User: Which surface of the target, a DUF2024 domain-containing protein from Pseudomonas, does this nanobody cover?

Target sequence: MTLKVYDTHVRTQDGRYLHFDVLIDRNDQAFAQACARRFLAEQGIEDQDIILNDCRFCHVEPGNPAVDEAIARQGFFVLKLQGCEA

Starting nanobody: EVQLVESGGGVVQPGGSLRLSCAASGFTLSSYNMYWYRQAAGIERELIAAIYLDGLAIYVDSVKGRFTISRDNSENTMYLQMNSLRAEDTGLYYCARPPSSGGYDYDEDDLIWGQGTLVTVSS

Predicted structure:
């Protein structure tokens, strides 16, 4: 699988900053942003709480079994870089 | 033979609701990730909603909060409930299945497509 990596930076009304990559199986900006919002909801962050959501295509990279499995099961994988809860 | 048949399209006023159906035959729908696409005149098909094996649904921003994807495994059918319809939602709606149950990197040509059902939102 060829992973499409979307570099995502989020700032919230209450002052949180999150940095993470969204990895998906297609070159689709709108879908990557949808996946990012899904991840933010899992982090307890709803659309009305977001003041900045900067989600941009960065690069492609080869797949691996764990990421490929997550994409098959739920449509995306998130690489948590900063500010994200476990 | 694997087939997808969409239905439920029609003419509706802005603010109205429609429920689209995608009846699957030749495979078990619950074994596959499934997609809804739409195509407005003069533009490329766009993915608008997906439902994954674990029940996770993903919606693009243009439909989030107004559309709901679901499936009924006993009827082998997927649905798209469309509320608060707008003129911009006018188009041909397709359901699609990936070529395998593995979640692979695909060309759109590799998907199994239905014939589409037309939704027209006009006053």
């Amino acid at each position: 699988m060829t992973l499409k990596v979307y570099d995502t930076h989020v700032r919230t009304q209450d002052g949180r900053y999150l940095h993470f990559d969204v990895l998906i199986d297609r070159n689709d900006q709108a879908f990557a942003q949808a996946c990012a919002r899904r991840f933010l909801a899992e982090q307890g962050i709803e659309d009305q709480d977001i003041i900045l959501n900067d989600c941009r295509f960065c690069h492609v990279e080869p797949g691996n079994p764990a990421v490929d499995e997550a994409i098959a099961r739920q449509g995306f994988f998130v690489l948590k870089l900063q500010g994200c809860e476990a | 033979e694997v087939q997808l048949v969409e239905s439920g399209g029609g003419v509706v006023q802005p603010g109205g609701s429609l429920r689209l159906s995608c009846a699957a035959s030749g495979f078990t729908l619950s074994s596959y990730n499934m997609y809804w696409y739409r195509q407005a005149a003069g533009i490329e098909r766009e993915l608008i909603a997906a439902i994954y094996l674990d029940g996770l649904a993903i919606y693009v921003d243009s439909v989030k909060g107004r559309f709901t994807i679901s499936r009924d495994n006993s009827e082998n059918t997927m649905y798209l409930q469309m509320n608060s319809l707008r003129a911009e939602d006018t188009g041909l709606y397709y359901c699609a299945r990936p070529p395998s149950s593995g979640g692979y990197d695909y060309d759109e040509d590799d998907l199994i497509w239905g014939q589409g059902t037309l939704v027209t939102v006009s006053s």

Model: CDR2 and nearby framework residues cover a helical face that includes target Phe31, Ala34 and Arg38, along with the stretch from Ala72 to Phe76. CDR3 lies by the target's N-terminus and its Asp25 and Arg26 loop. Numbering is sequential along each chain, not an antibody scheme. None of these nanobodies has been made or assayed; all structures and binding effects are predictions.

User: What does Tyr52Asn + Ile58Tyr do to the binder?

Model: In CDR2, Tyr52 rests against target Arg73, Gln74 and Gly75, and Ile58 against target Phe31, Ala34, Cys35 and Phe76. This candidate is expected to be a far weaker binder than the parent, meaning the best design so far. It has no reliable docked arrangement, and either mutation could be responsible. The starting design remains the parent.

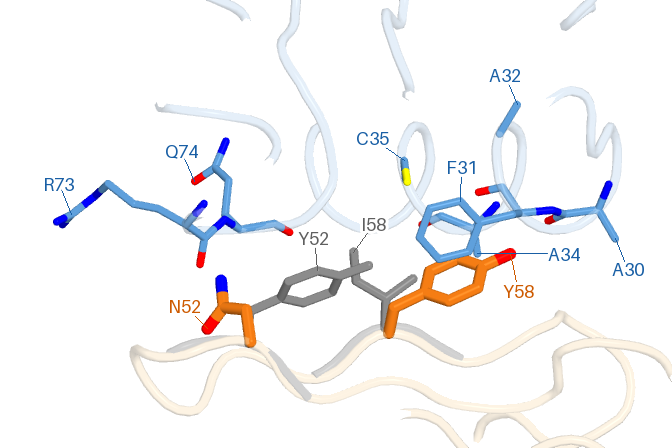
Tyr52Asn + Ile58Tyr is overlaid on the parent's pose near target Phe31, Ala34 and Gln74, with old side chains gray, new ones orange and target residues blue. Throughout, dashed lines are the polar contacts of just the one model drawn; the discussion ignores those that don't recur across predictions.

User: How about Ala57Tyr + Asp105Gln?

Model: Ala57 in CDR2 grazes target Arg38, while Asp105 in CDR3 forms a salt bridge with target Lys4. Predicted binding is about unchanged, so the parent stays. Tyr57 remains peripheral, Gln105 trades the salt bridge for contact with target Met1, and binder Asp54 gains a backbone hydrogen bond to target Arg73. Gains and losses may cancel.

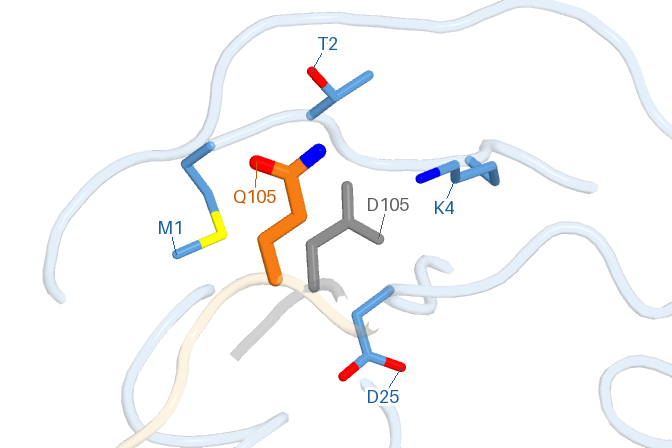
Asp105Gln is shown with target Met1, Thr2, Lys4 and Asp25.

User: And Tyr52His + Ile58Tyr?

Model: These replace the ring lying along target Arg73 to Gly75 and the branched side chain beside target Phe31. A much weaker binder is expected, and the pair is dropped. No dependable pose emerges to show which change does the damage.

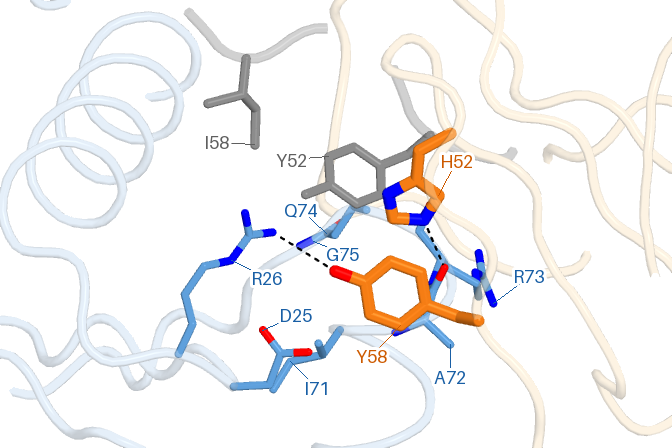
Tyr52His + Ile58Tyr is shown with target Arg26 and Ile71 to Gly75.

User: What happens with Asn33Ile + Tyr59Arg?

Model: Asn33 in CDR1 hydrogen-bonds to the backbone of target Ala72, and Tyr59 in CDR2 only brushes target Ala34. The candidate is expected to be a weaker binder and is set aside. Ile33 touches Ala72 but has no polar group to make that bond, while Arg59 stays marginal. The lost bond is a plausible cause, though the mutations are not separated.

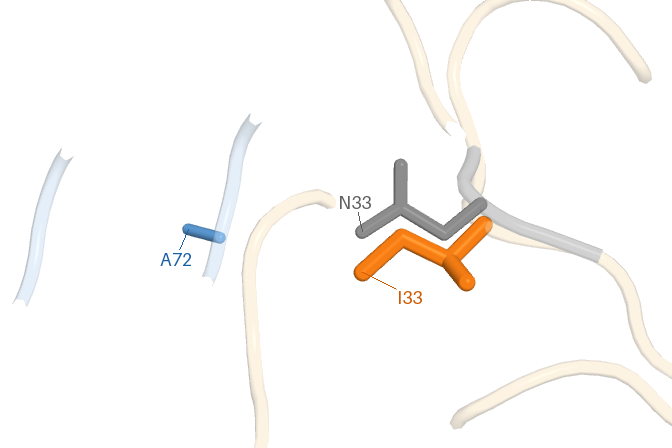
Asn33Ile appears beside target Ala72.

User: What about Tyr52His alone?

Model: Only the tyrosine against target Arg73, Gln74 and Gly75 changes. That is enough to give what is expected to be a far weaker binder, with no settled pose, so tyrosine stays. Histidine is aromatic too, but may be too small and polar to cover this patch.

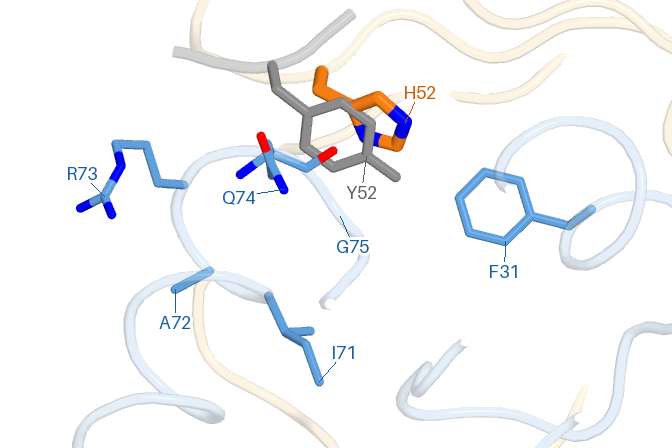
Tyr52His is drawn with target Phe31 and Ile71 to Gly75.

User: And Tyr52Gln?

Model: The same tyrosine on target Arg73 to Gly75 gives way to a flexible amide. Again the prediction is a much weaker binder that cannot be placed reliably, and the parent stands. This suggests that the site prefers a broad, largely nonpolar ring.

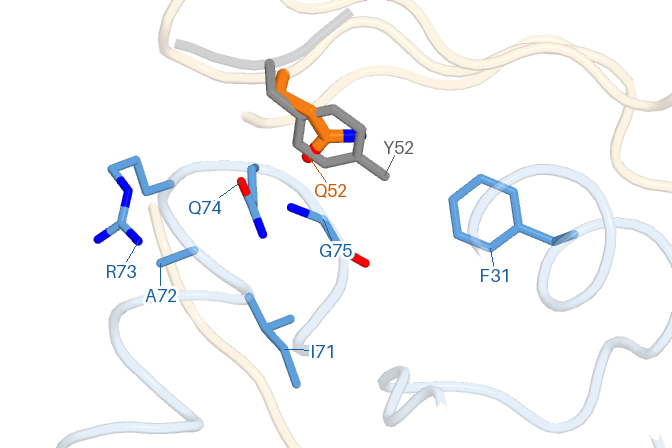
Tyr52Gln is drawn with target Phe31 and Ile71 to Gly75.

User: What does Tyr106His do?

Model: Tyr106 in CDR3 makes only glancing contact with target Asp25 and Arg26. The candidate is expected to bind about as well as the parent and is not adopted. His106 hydrogen-bonds to both residues, but new polar bonds may only repay the cost of displacing water.

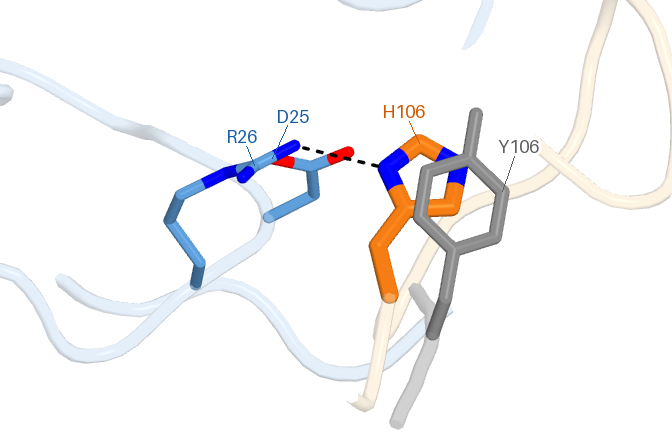
Tyr106His appears with target Asp25 and Arg26.

User: How does Tyr35Glu + Tyr52Phe fare?

Model: Tyr35 in CDR1 scarcely reaches target Arg26, and Tyr52 lies on target Arg73 to Gly75. This pair is expected to make a stronger binder and becomes the parent. Glu35 forms a salt bridge with Arg26, while Phe52 keeps the ring's contacts and adds target Phe31. Binder Leu53, Asp105 and Tyr106 gain hydrogen bonds to the backbones of target Arg73, Thr2 and Asp25, respectively, although binder Leu47 leaves Arg26. Charge pairing and nonpolar packing could both contribute.

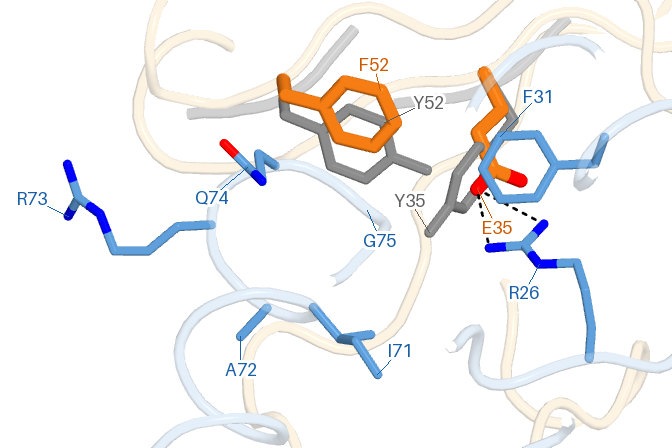
Tyr35Glu + Tyr52Phe is shown with target Arg26, Phe31 and Ile71 to Gly75.

User: From that parent, what about Tyr106Pro?

Model: Tyr106 now leans on target Arg26 and shares a backbone hydrogen bond with target Asp25. With proline, a weaker binder is expected, so it is not kept. Pro106 has no lasting target contact, and binder Asp105 loses its links to target Thr2 and Lys4. Proline lacks a backbone NH and restricts the chain, which probably disturbs this part of CDR3.

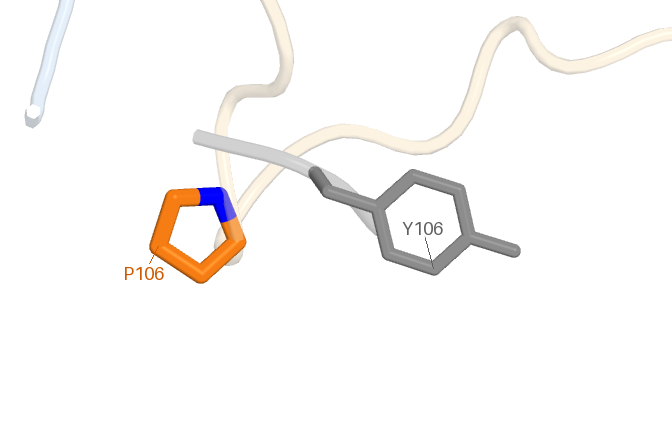
Tyr106Pro is shown with the parent overlaid on the candidate's pose.

User: And Gly103Thr?

Model: Gly103 in CDR3 makes a backbone hydrogen bond with target Met1. The candidate is expected to be a weaker binder, and glycine stays. Thr103 merely skims target Asp25. Binder Tyr104 gains contact with target Leu3 and Asp25, but binder Tyr106 loses its backbone bond and Ile58 its contact with target Cys35. Glycine may permit a loop shape that branched threonine resists.

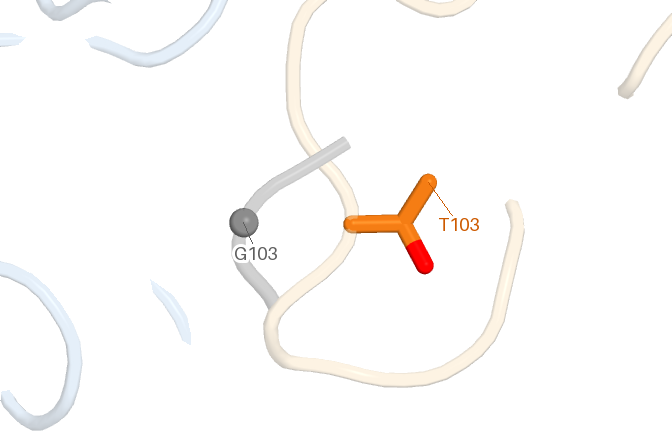
Gly103Thr is shown with the parent overlaid on the candidate's pose.

User: What comes of Ala57Gln?

Model: Ala57 has only a faint contact with target Arg38. A stronger binder is expected, and this candidate becomes the parent. Gln57 itself still hardly meets Arg38, so its own contacts do not explain the gain. The effect may be indirect: binder Asp54 gains a salt bridge with target Arg73, and binder Leu56 reaches target Phe76.

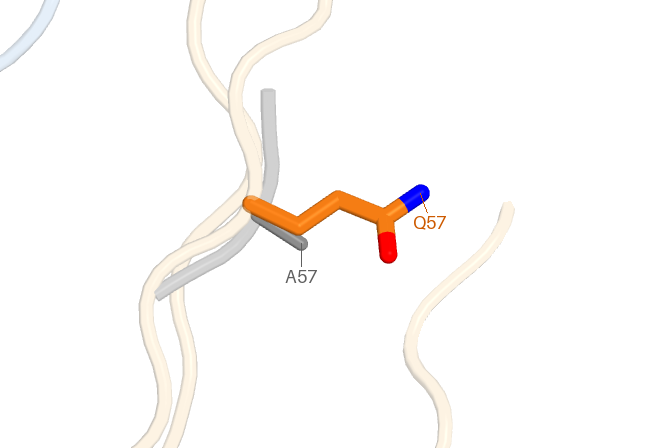
The binder's Ala57Gln mutation is seen close up.

User: What about Leu53Arg?

Model: Leu53 in CDR2 pairs its backbone with that of target Arg73. Arginine is expected to give a weaker binder and is discarded. Arg53 bonds to the backbone of target Ala72 instead. Losing the original pairing, or adding positive charge near Arg73, may be the cost.

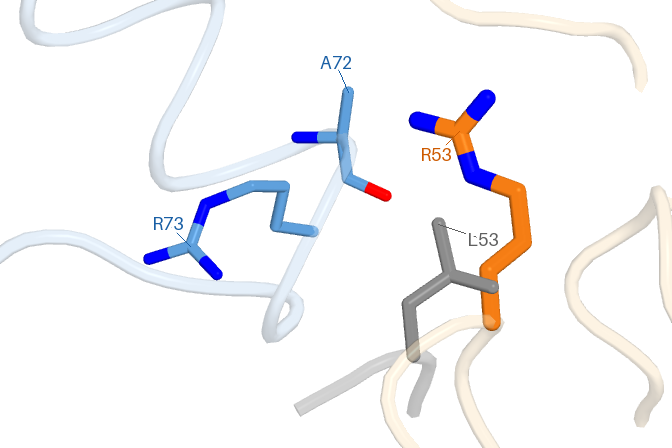
Leu53Arg appears with target Ala72 and Arg73.

User: What does the reversion Glu35Tyr show?

Model: Glu35 holds the salt bridge to target Arg26. Reverting it is expected to yield a weaker binder, so glutamate stays. Tyr35 finds no stable contact, and binder Ile58 and Gly103 lose their links to target Cys35 and Met1, respectively. This isolates position 35 and supports a contribution from the charge pair.

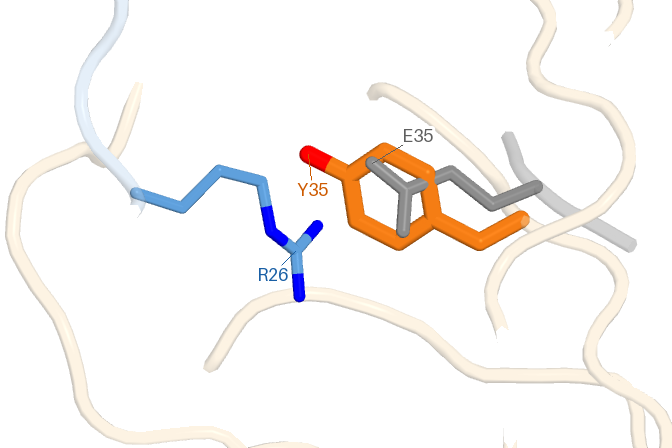
Glu35Tyr is drawn with target Arg26.

User: And Ile58Tyr by itself?

Model: Ile58 nestles among target Phe31, Ala34, Cys35 and Arg38. The candidate is expected to be a far weaker binder and is rejected. Like the earlier candidates carrying Tyr58, it has no trustworthy pose. Tyrosine is probably too bulky for this close fit against the helix.

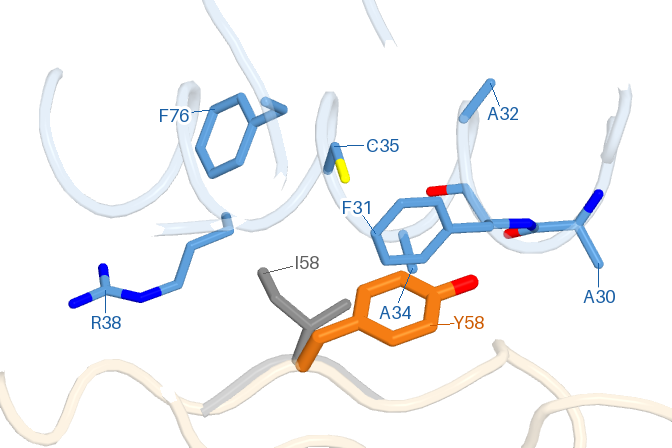
Ile58Tyr is overlaid on the parent's pose near target Phe31, Ala34, Cys35, Arg38 and Phe76.

User: How about Phe52Tyr + Tyr106Arg?

Model: Phe52 touches target Phe31, Gln74 and Gly75, while Tyr106 lies against target Asp25 and Arg26, with a backbone bond to Asp25. The prediction is a weaker binder, leaving the parent in place. Tyr52 exchanges Phe31 for target Arg73, and binder Ile58 loses target Cys35 and Arg38. Arg106 forms a salt bridge with Asp25 but sits close to the positive Arg26. Repulsion, poorer packing or both could be responsible.

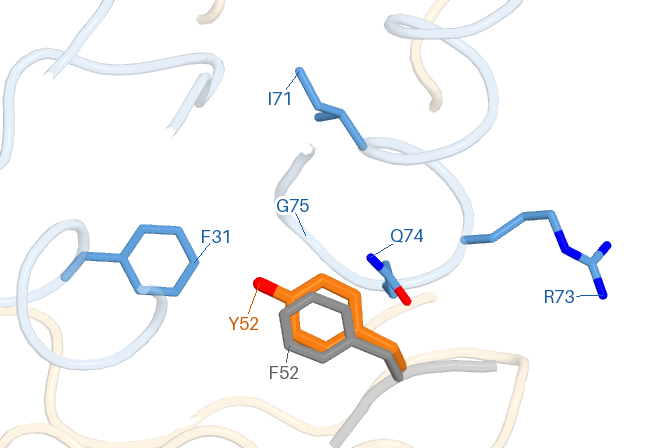
Phe52Tyr is shown with target Phe31, Ile71 and Arg73 to Gly75.

User: What does Asp105Arg do?

Model: Asp105 pairs with target Lys4 and hydrogen-bonds to the backbone of target Thr2. A much weaker binder is expected, so aspartate is retained. There is no reliable pose to inspect, but a long, positive side chain would probably repel Lys4. That fits the earlier tolerance of neutral glutamine, albeit in a double mutation.

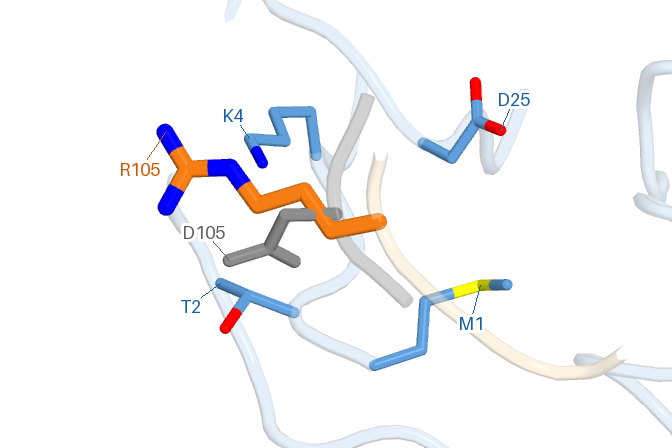
Asp105Arg is shown with target Met1, Thr2, Lys4 and Asp25.

User: And Tyr104Gly?

Model: Tyr104 in CDR3 just brushes target Met1. Expected binding is essentially the same, and the parent is kept. Gly104 is equally marginal, suggesting that the ring adds little to this interface.

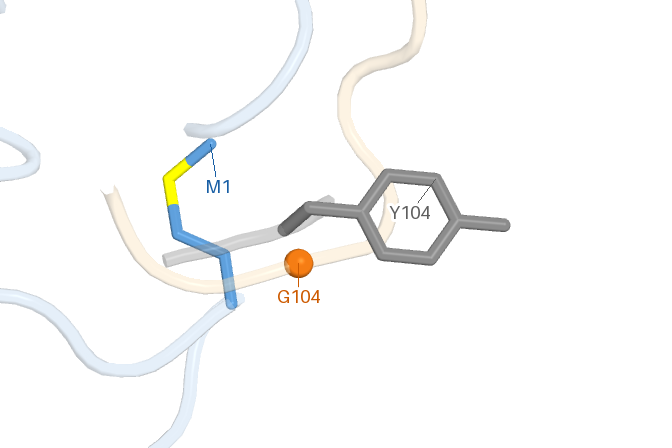
Tyr104Gly appears beside target Met1.

User: What does Tyr106His do in the current parent?

Model: Here Tyr106 rests on target Asp25 and Arg26 and shares a backbone bond with Asp25. This time the candidate is expected to be a stronger binder, and it is carried forward. His106 preserves those contacts and adds a hydrogen bond to Arg26, while binder Asp105 gains contact with target Met1. Since this mutation is neutral in the starting design, the intervening changes may position the loop to benefit from it.

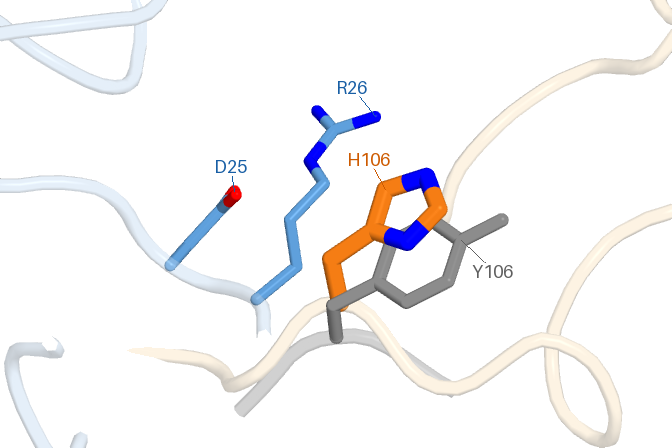
Tyr106His is drawn with target Asp25 and Arg26.

User: Which design is best overall?

Model: The one carrying Tyr35Glu + Tyr52Phe + Ala57Gln + Tyr106His. It is expected to be a far stronger binder than the starting nanobody, and its interface is modelled with confidence.

Final sequence: EVQLVESGGGVVQPGGSLRLSCAASGFTLSSYNMEWYRQAAGIERELIAAIFLDGLQIYVDSVKGRFTISRDNSENTMYLQMNSLRAEDTGLYYCARPPSSGGYDHDEDDLIWGQGTLVTVSS

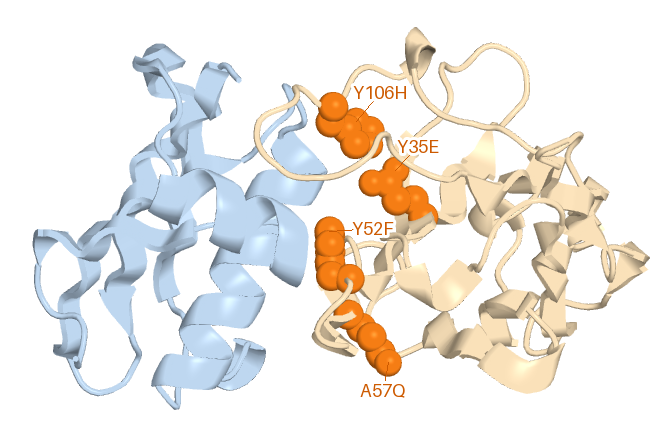
The whole final complex shows the target in pale blue, the binder in pale orange and side chains that differ from the start as orange spheres.

User: What does this target want from a binder?

Model: The predictions favor a nonpolar CDR2 core around target Phe31, with a six-membered ring at binder position 52 and a compact isoleucine at 58. Phenylalanine serves at 52, though its advantage over tyrosine is never isolated. Glutamine at 57 seems to help indirectly.

Around that core, they favor acidic binder residues at 35 and 105, facing target Arg26 and Lys4, and histidine at 106 alongside the other retained mutations. Binder Asn33, Leu53 and Gly103 are worth preserving for their bonds to the target's backbone. The framework salt bridges from Asp61 and Lys64 to target Arg37 and Asp47 persist, but no candidate probes them.

The predictions argue most strongly against smaller polar residues at binder position 52, tyrosine at 58 and arginine at 105. They also disfavor arginine at 53 and mutations likely to constrain CDR3, such as threonine at 103 or proline at 106.